Mutating a nanobody against a SpoVT-AbrB domain-containing protein

A tyrosine, with its broad ring and polar tip, is the landmark of this mostly helical site on the target, a SpoVT-AbrB domain-containing protein. The site also offers leucines, alanines, a phenylalanine and several polar or charged side chains. The binder is a nanobody. Every structure and outcome here comes from a model's prediction, not from an experiment.

Target sequence: MKATGIVRRIDDLGRVVIPKEIRRTLRIREGDPLEIFVDREGEVILKKYSPIGELGDFAKEYADSLYEATGHIACIADRDVIIAVSGASKKEYLNKPIWSSIEQAMAERKTVQLKAGEGKPDEDEEHVKLTSQVAAPIIAEGDPIGAVILMSKDPNVKMGDLELKLVETAAGFLAKQMEQ

Starting nanobody: EVQLVESGGGLVQPGGSLRLSCAASGFPFVFALMSWVRQAPGKGLEWIGRIILDEVLDYNPSLKSLVTISRDNSKNTLYLQMNSLRAEDTATYYCAKGRPAQGDGPSYLSALDYWGQGTTVTVSS

In silico complex, binder last:
């Protein structure tokens, strides 16, 4: 736990402001859900709530199935990090921040297709920049809550209409799981 | 655990039609690359076709006019419709789940990791 030196007062409705710098550092956006915990020491803890993270076993199962069917690296992301990976190192991908194609897919609410080297070279890690990929956003009740990604490091691999349909289908199934 | 169970085989007269079913469980069926394969008595394996989602990737050219592969993702079921059956279509028919492969029939067969028990079709008067 890191001290910030910041002190805030609670108001008469029980509200406390999370400082802007902390919100930017932790990627807490307006409207984001936070889960509230109380520990044994009486501390109040706020954690980012990841709706798609509650589907962790389904996310892993879908990533594995997509990898098995296509031979391409398959990832599932929430709004912030990769939560499942198949066909590649967990060390390289799991719990790592989302990258440019995922952010674009969610922001535009559209499937994004990139060839190797087409991403943002100064924003993305090297192993992501060397892949061709397709990413489809997971849209629940109109809100992007994550993404499904297929990607390949093989320069001879072309992501086509089949891969687009697969990521969009998986994104749709995961979205429906959230609506139960 | 992947399970594939074929059904719908039996005796049929020449010129007849038959639909085989493959019930799948233990995996997300909708994303799986599925195949039909057959083996006539005393002969080797012959691939029939491959399907992913609701799109057939390819058929064996020698069988293309005789067969139609489809699937019902809501029932986790793969189908093989066969028409104008001939005596040489007598075989055990298998459904299978596999990996992508390039090339020809032997390459497709070598990429099949999970097989059903098969269902026997006999075309005879």
């Amino acid at each position: 736990m890191k001290a910030t030196g910041i002190v805030r007062r609670i108001d008469d409705l029980g509200r406390v402001v999370i400082p802007k710098e902390i919100r930017r550092t932790l990627r807490i956006r307006e409207g984001d859900p936070l889960e509230i915990f109380v520990d044994r020491e009486g501390e109040v803890i706020l954690k980012k709530y990841s709706p798609i993270g509650e589907l962790g076993d389904f996310a892993k199962e879908y990533a594995d199935s997509l990898y098995e069917a296509t031979g391409h690296i398959a990832c599932i992301a929430d709004r912030d990090v990769i939560i499942a990976v198949s066909g590649a190192s967990k060390k390289e991908y799991l719990n790592k921040p989302i990258w440019s194609s995922i952010e674009q897919a969610m922001a535009e609410r559209k499937t994004v297709q990139l060839k190797a080297g087409e991403g943002k070279p100064d924003e993305d890690e090297e192993h992501v920049k060397l892949t061709s990929q397709v990413a489809a956003p997971i849209i629940a009740e109109g809100d992007p809550i994550g993404a499904v990604i297929l990607m390949s490091k093989d320069p001879n691999v072309k992501m086509g209409d089949l891969e687009l349909k697969l990521v969009e289908t998986a994104a749709g199934f995961l979205a429906k799981q959230m609506e139960q | 655990e992947v399970q594939l169970v074929e059904s719908g085989g039996g005796l049929v007269q020449p010129g007849g039609s038959l639909r085989l079913s493959c019930a799948a469980s233990g995996f997300p069926f909708v994303f799986a690359l599925m195949s039909w394969v057959r083996q006539a008595p005393g002969k080797g394996l012959e691939w029939i076709g491959r399907i992913i989602l609701d799109e057939v990737l390819d058929y064996n050219p020698s069988l293309k006019s005789l067969v139609t592969i489809s699937r019902d993702n809501s029932k986790n079921t793969l189908y093989l419709q066969m028409n104008s059956l001939r005596a040489e279509d007598t075989a055990t028919y298998y459904c299978a789940k596999g990996r992508p492969a390039q090339g020809d029939g032997p390459s497709y067969l070598s990429a099949l990791d999970y097989w059903g028990q098969g269902t026997t079709v006999t075309v005879s008067s």

Residues are numbered sequentially along each chain, not by an antibody scheme. At the start, the binder's CDR1 loop lies against target Y62 and its neighbours, CDR2 meets target L162, K165 and L166, and CDR3 reaches target E68 to T70. Each mutation is made in the binder, on the running best design.

The first mutant is F31L, in CDR1, where phenylalanine rests against target Y62, S65, L66, T169 and A170. Its predicted affinity exceeds that of the starting design, and F31L is carried forward. Leucine meets the same residues, so the smaller, more flexible side chain may simply fit between them more comfortably.

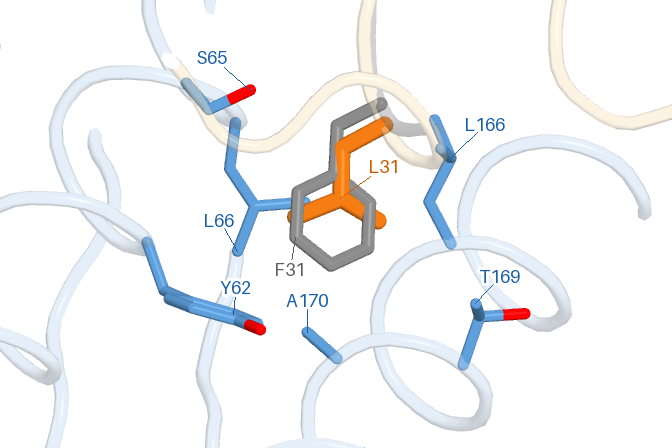
F31L is shown with the old side chain in gray, the new one in orange, and target Y62, S65, L66, L166, T169 and A170 in blue. These views use one predicted model apiece and draw its polar contacts as dashes; some don't hold up in repeat predictions, and the text doesn't count them.

Q102Y replaces a CDR3 glutamine that has no lasting contact with the target. The computed consequence is greatly weakened binding, so glutamine stays. The mutant cannot be placed on the target with confidence, which leaves no contacts to explain the loss.

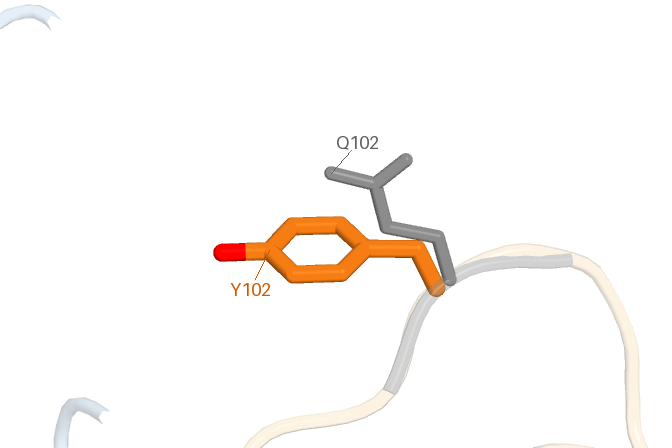
Q102Y is laid onto the earlier design's pose, with no target residue near enough to draw.

G98N gives a side chain to a CDR3 glycine that only grazes target E68. As far as binding goes, the mutation is predicted to be detrimental, and it is dropped. Asparagine makes the same faint contact, so the cost may lie in the loop, where glycine allows backbone shapes that other residues resist.

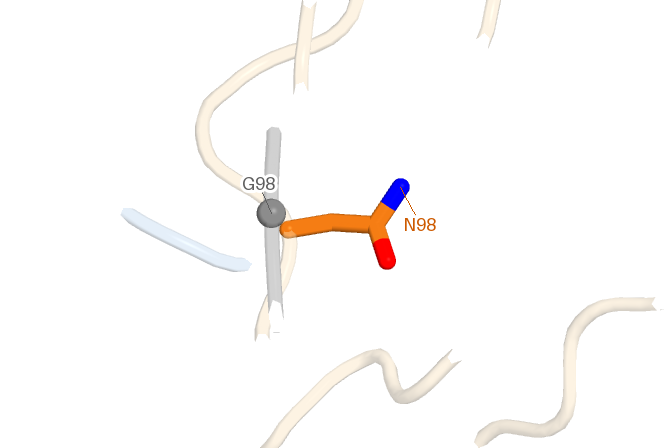
G98N is shown with no target residue within drawing range.

A32F enlarges a CDR1 alanine that brushes target S65 and A69. The modelled affinity trails far behind that of the running best, and alanine is kept. No reliable bound arrangement emerges, plausibly because there is no room for a ring so near the target helix.

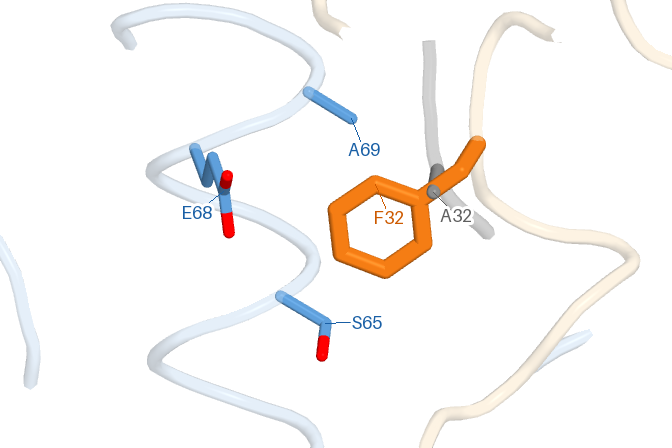
A32F is shown beside target S65, E68 and A69.

P28I changes a CDR1 proline lying against target E61, Y62 and S65. The predicted consequence is stronger binding, and the running best becomes F31L/P28I. Isoleucine keeps the same partners. Its branched hydrocarbon may cover the tyrosine more snugly, or removing proline may relax the backbone.

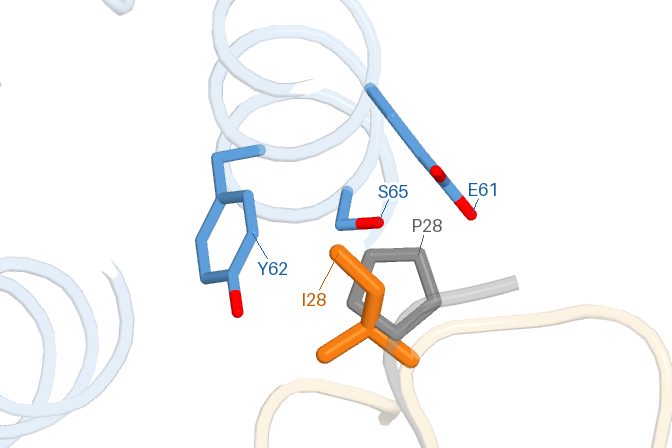
P28I is shown with target E61, Y62 and S65.

P100V alters a CDR3 proline that sits against target A69 and T70. For binding, this is computed to be beneficial, and the running best becomes F31L/P28I/P100V. Valine retains both contacts and adds a hydrogen bond between its backbone and that of target E68. Elsewhere, binder I52 gains contact with target A69, while binder I28 loses target S65. Replacing proline frees the backbone and supplies an amide hydrogen, which probably helps the loop settle against the helix end.

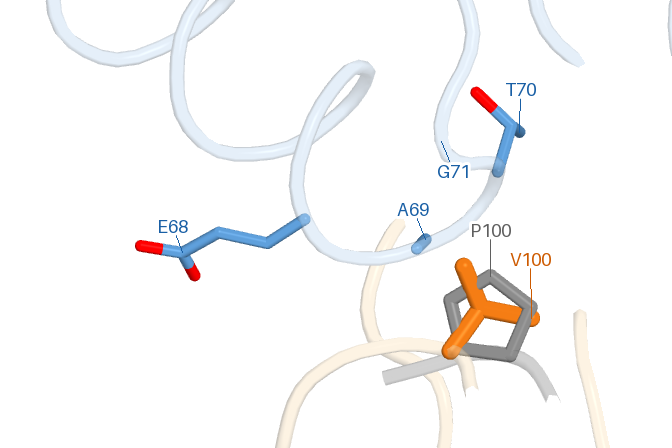
P100V is shown with target E68, A69, T70 and G71.

V100N puts a polar amide in place of that valine, which touches target A69 and T70 and bonds to the E68 backbone. The expected affinity roughly equals that of the running best, so valine remains. Asparagine preserves these interactions and adds a hydrogen bond to the backbone of target A69. That bond may only repay the cost of stripping water from the amide.

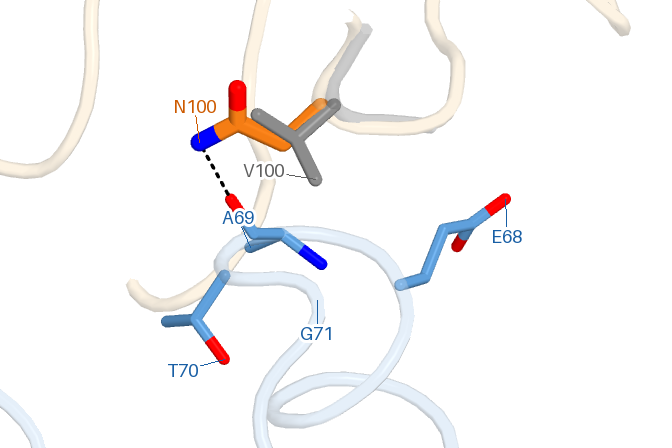
V100N is shown alongside target E68, A69, T70 and G71.

I28N brings the same amide to CDR1, where isoleucine leans on target E61 and Y62. The modelled consequence is much weaker binding, and the mutation is discarded. Asparagine only skims target Y62 and S65, and binder V30 loses target T169. This suggests that close nonpolar packing matters at position 28.

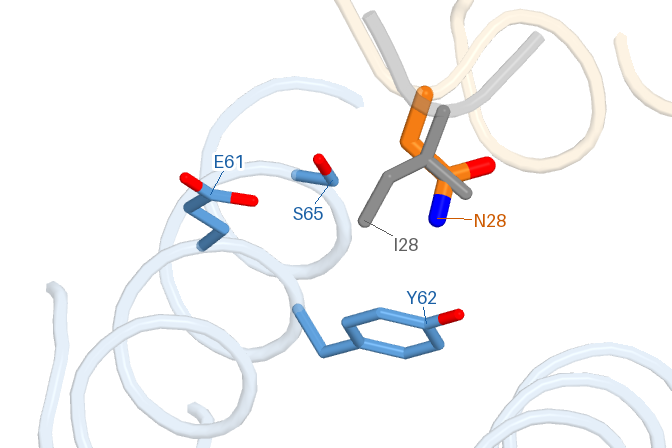
I28N is shown with target E61, Y62 and S65.

I28Y instead swaps the isoleucine on target E61 and Y62 for an aromatic residue. In terms of predicted binding it is strongly detrimental, so isoleucine stays. Tyrosine touches both residues and even hydrogen-bonds to E61, so the contacts alone do not explain the result. Together, the variants at this position suggest a preference for a medium-sized aliphatic side chain.

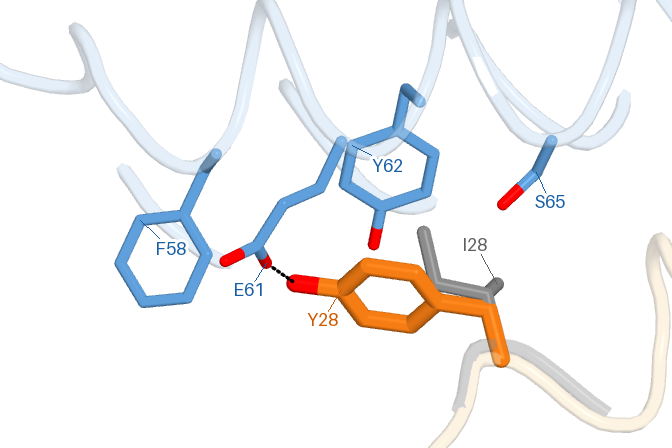
I28Y is shown with target F58, E61, Y62 and S65.

L33I shifts the branch point of a CDR1 leucine that touches target A69. The computed affinity about matches that of the running best, which keeps leucine. Isoleucine still reaches A69, although binder I52 no longer does. Either shape seems adequate against the alanine's small methyl group.

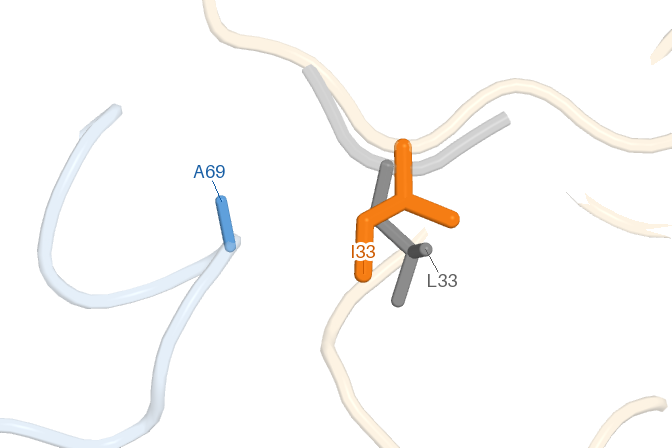
L33I is shown next to target A69.

F27A removes the ring from a CDR1 phenylalanine in only glancing contact with target E61. The expected consequence is weaker binding, and phenylalanine is retained. Alanine still grazes E61, but binder V30 loses target T169 and binder L31 loses target S65. The ring probably supports the loop, holding its neighbours in position.

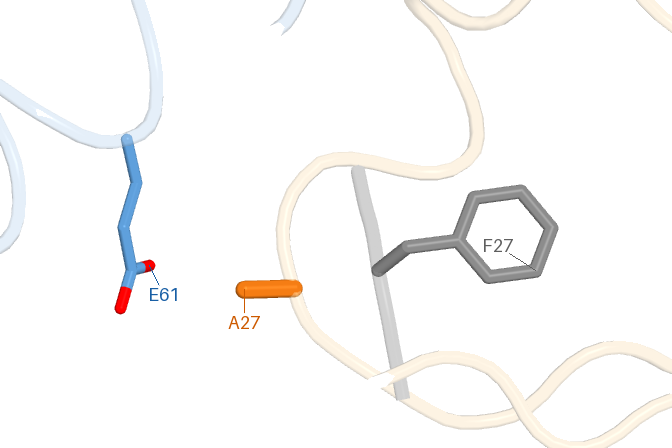
F27A is shown near target E61.

A101P constrains the backbone at a CDR3 alanine with no consistent target contact. As far as modelled binding goes, it is detrimental, and it is left behind. Proline finds no steady partner either, while binder L33 and I52 both lose target A69. A stiffer loop may shift how the other loops sit.

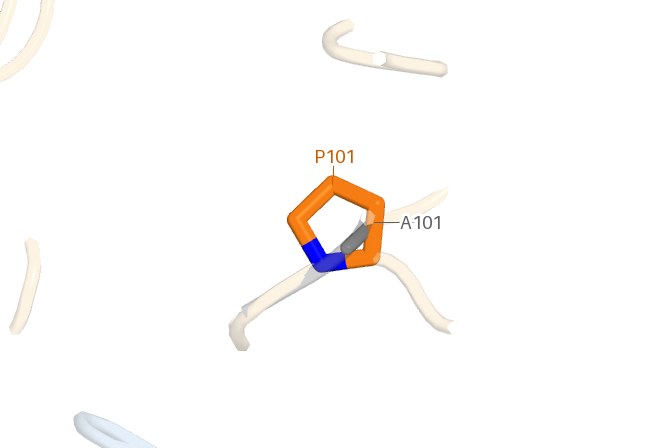
A101P is shown with no target residue close enough to include.

E55Y changes a CDR2 glutamate that formed a salt bridge with target K165 at the start, but in the running best merely brushes target L162. The predicted affinity is about level with that of the running best, so glutamate stays. Tyrosine lies against L162 and K165 and hydrogen-bonds to the lysine. These gains may be offset by giving up a negative charge near that lysine.

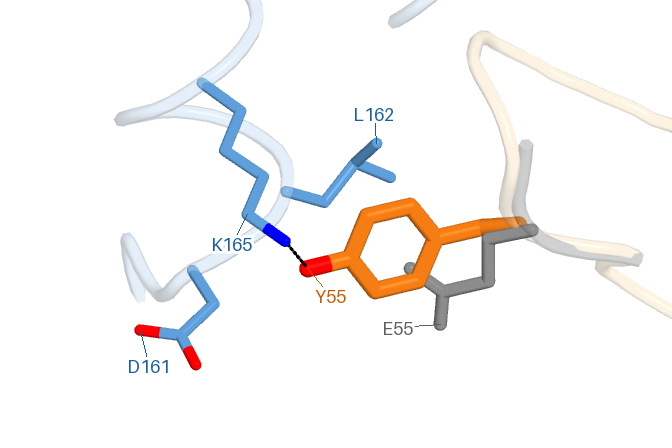
E55Y is shown with target D161, L162 and K165.

L31F returns phenylalanine to the CDR1 position where leucine meets target Y62, S65, L66, T169 and A170. The computed consequence is weakened binding, and leucine is kept. The ring has the same partners, but contacts shift around it. Binder I28 gains target S65 and binder V100 gains a backbone hydrogen bond with target A69, whereas binder V30 loses target T169 and binder L33 and I52 lose A69. The bulkier residue appears to seat the nanobody differently, in keeping with the earlier preference for leucine.

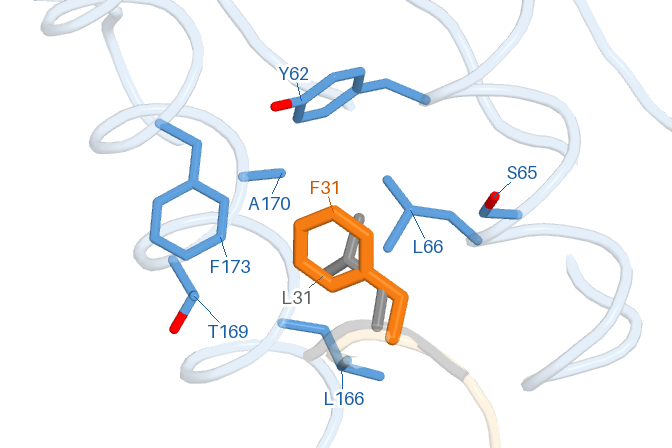
L31F is shown among target Y62, S65, L66, L166, T169, A170 and F173.

I52M substitutes an unbranched side chain for the CDR2 isoleucine that spans target A69, L162 and L166. For binding, it is predicted to be highly detrimental, and isoleucine remains. Methionine holds the two leucines but misses A69, while binder I28 picks up target S65. The missing contact is unlikely to be the whole reason, since L33I loses it with little effect. Isoleucine's compact, less flexible shape may matter more.

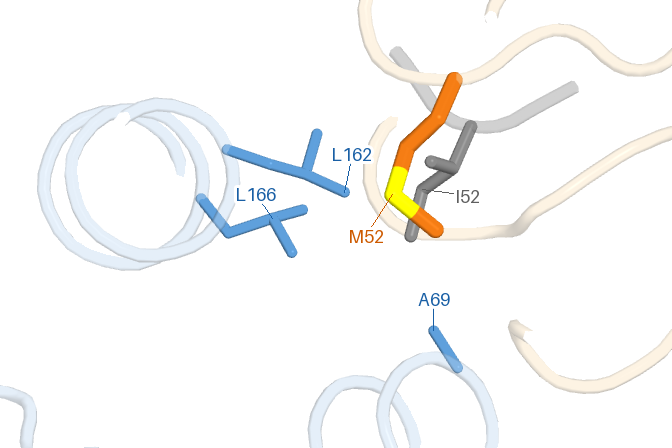
I52M is shown with target A69, L162 and L166.

The best design overall is P28I/F31L/P100V. It has a confidently modelled interface and is predicted to bind far better than the starting nanobody.

Final sequence: EVQLVESGGGLVQPGGSLRLSCAASGFIFVLALMSWVRQAPGKGLEWIGRIILDEVLDYNPSLKSLVTISRDNSKNTLYLQMNSLRAEDTATYYCAKGRVAQGDGPSYLSALDYWGQGTTVTVSS

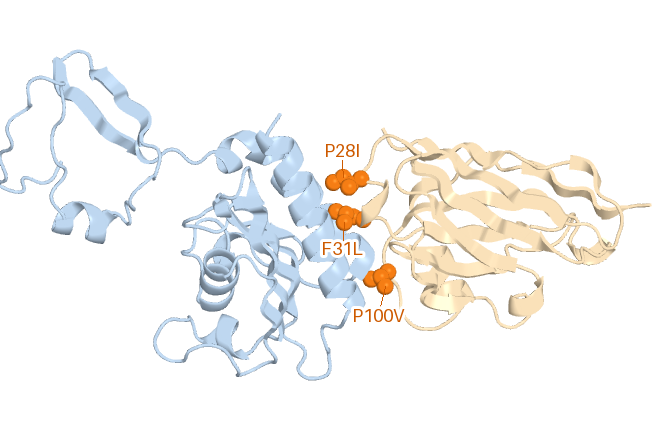
The final complex is shown with the target in pale blue, the binder in pale orange, and the side chains changed by P28I/F31L/P100V as orange spheres.

Against this target, the predictions favor medium-sized, branched aliphatic side chains at the main packing positions: binder I28 on target E61 and Y62, binder L31 among target Y62, L66, T169 and A170, and binder I52 across target A69, L162 and L166. At binder position 100 they favor a backbone able to hydrogen-bond with target E68, with valine or asparagine serving about equally, and position 33 accepts leucine or isoleucine. Binder V30 and L53 add packing and binder K97 forms a salt bridge with target E68, though none of these is tested by mutation.

The predictions also favor leaving binder F27, G98, A101 and Q102 in place, despite their scant contact with the target, and they do not reliably reward extra side-chain hydrogen bonds. In the binder, they argue against aromatic rings at positions 28, 31 and 32, a small polar residue at 28, and methionine at 52.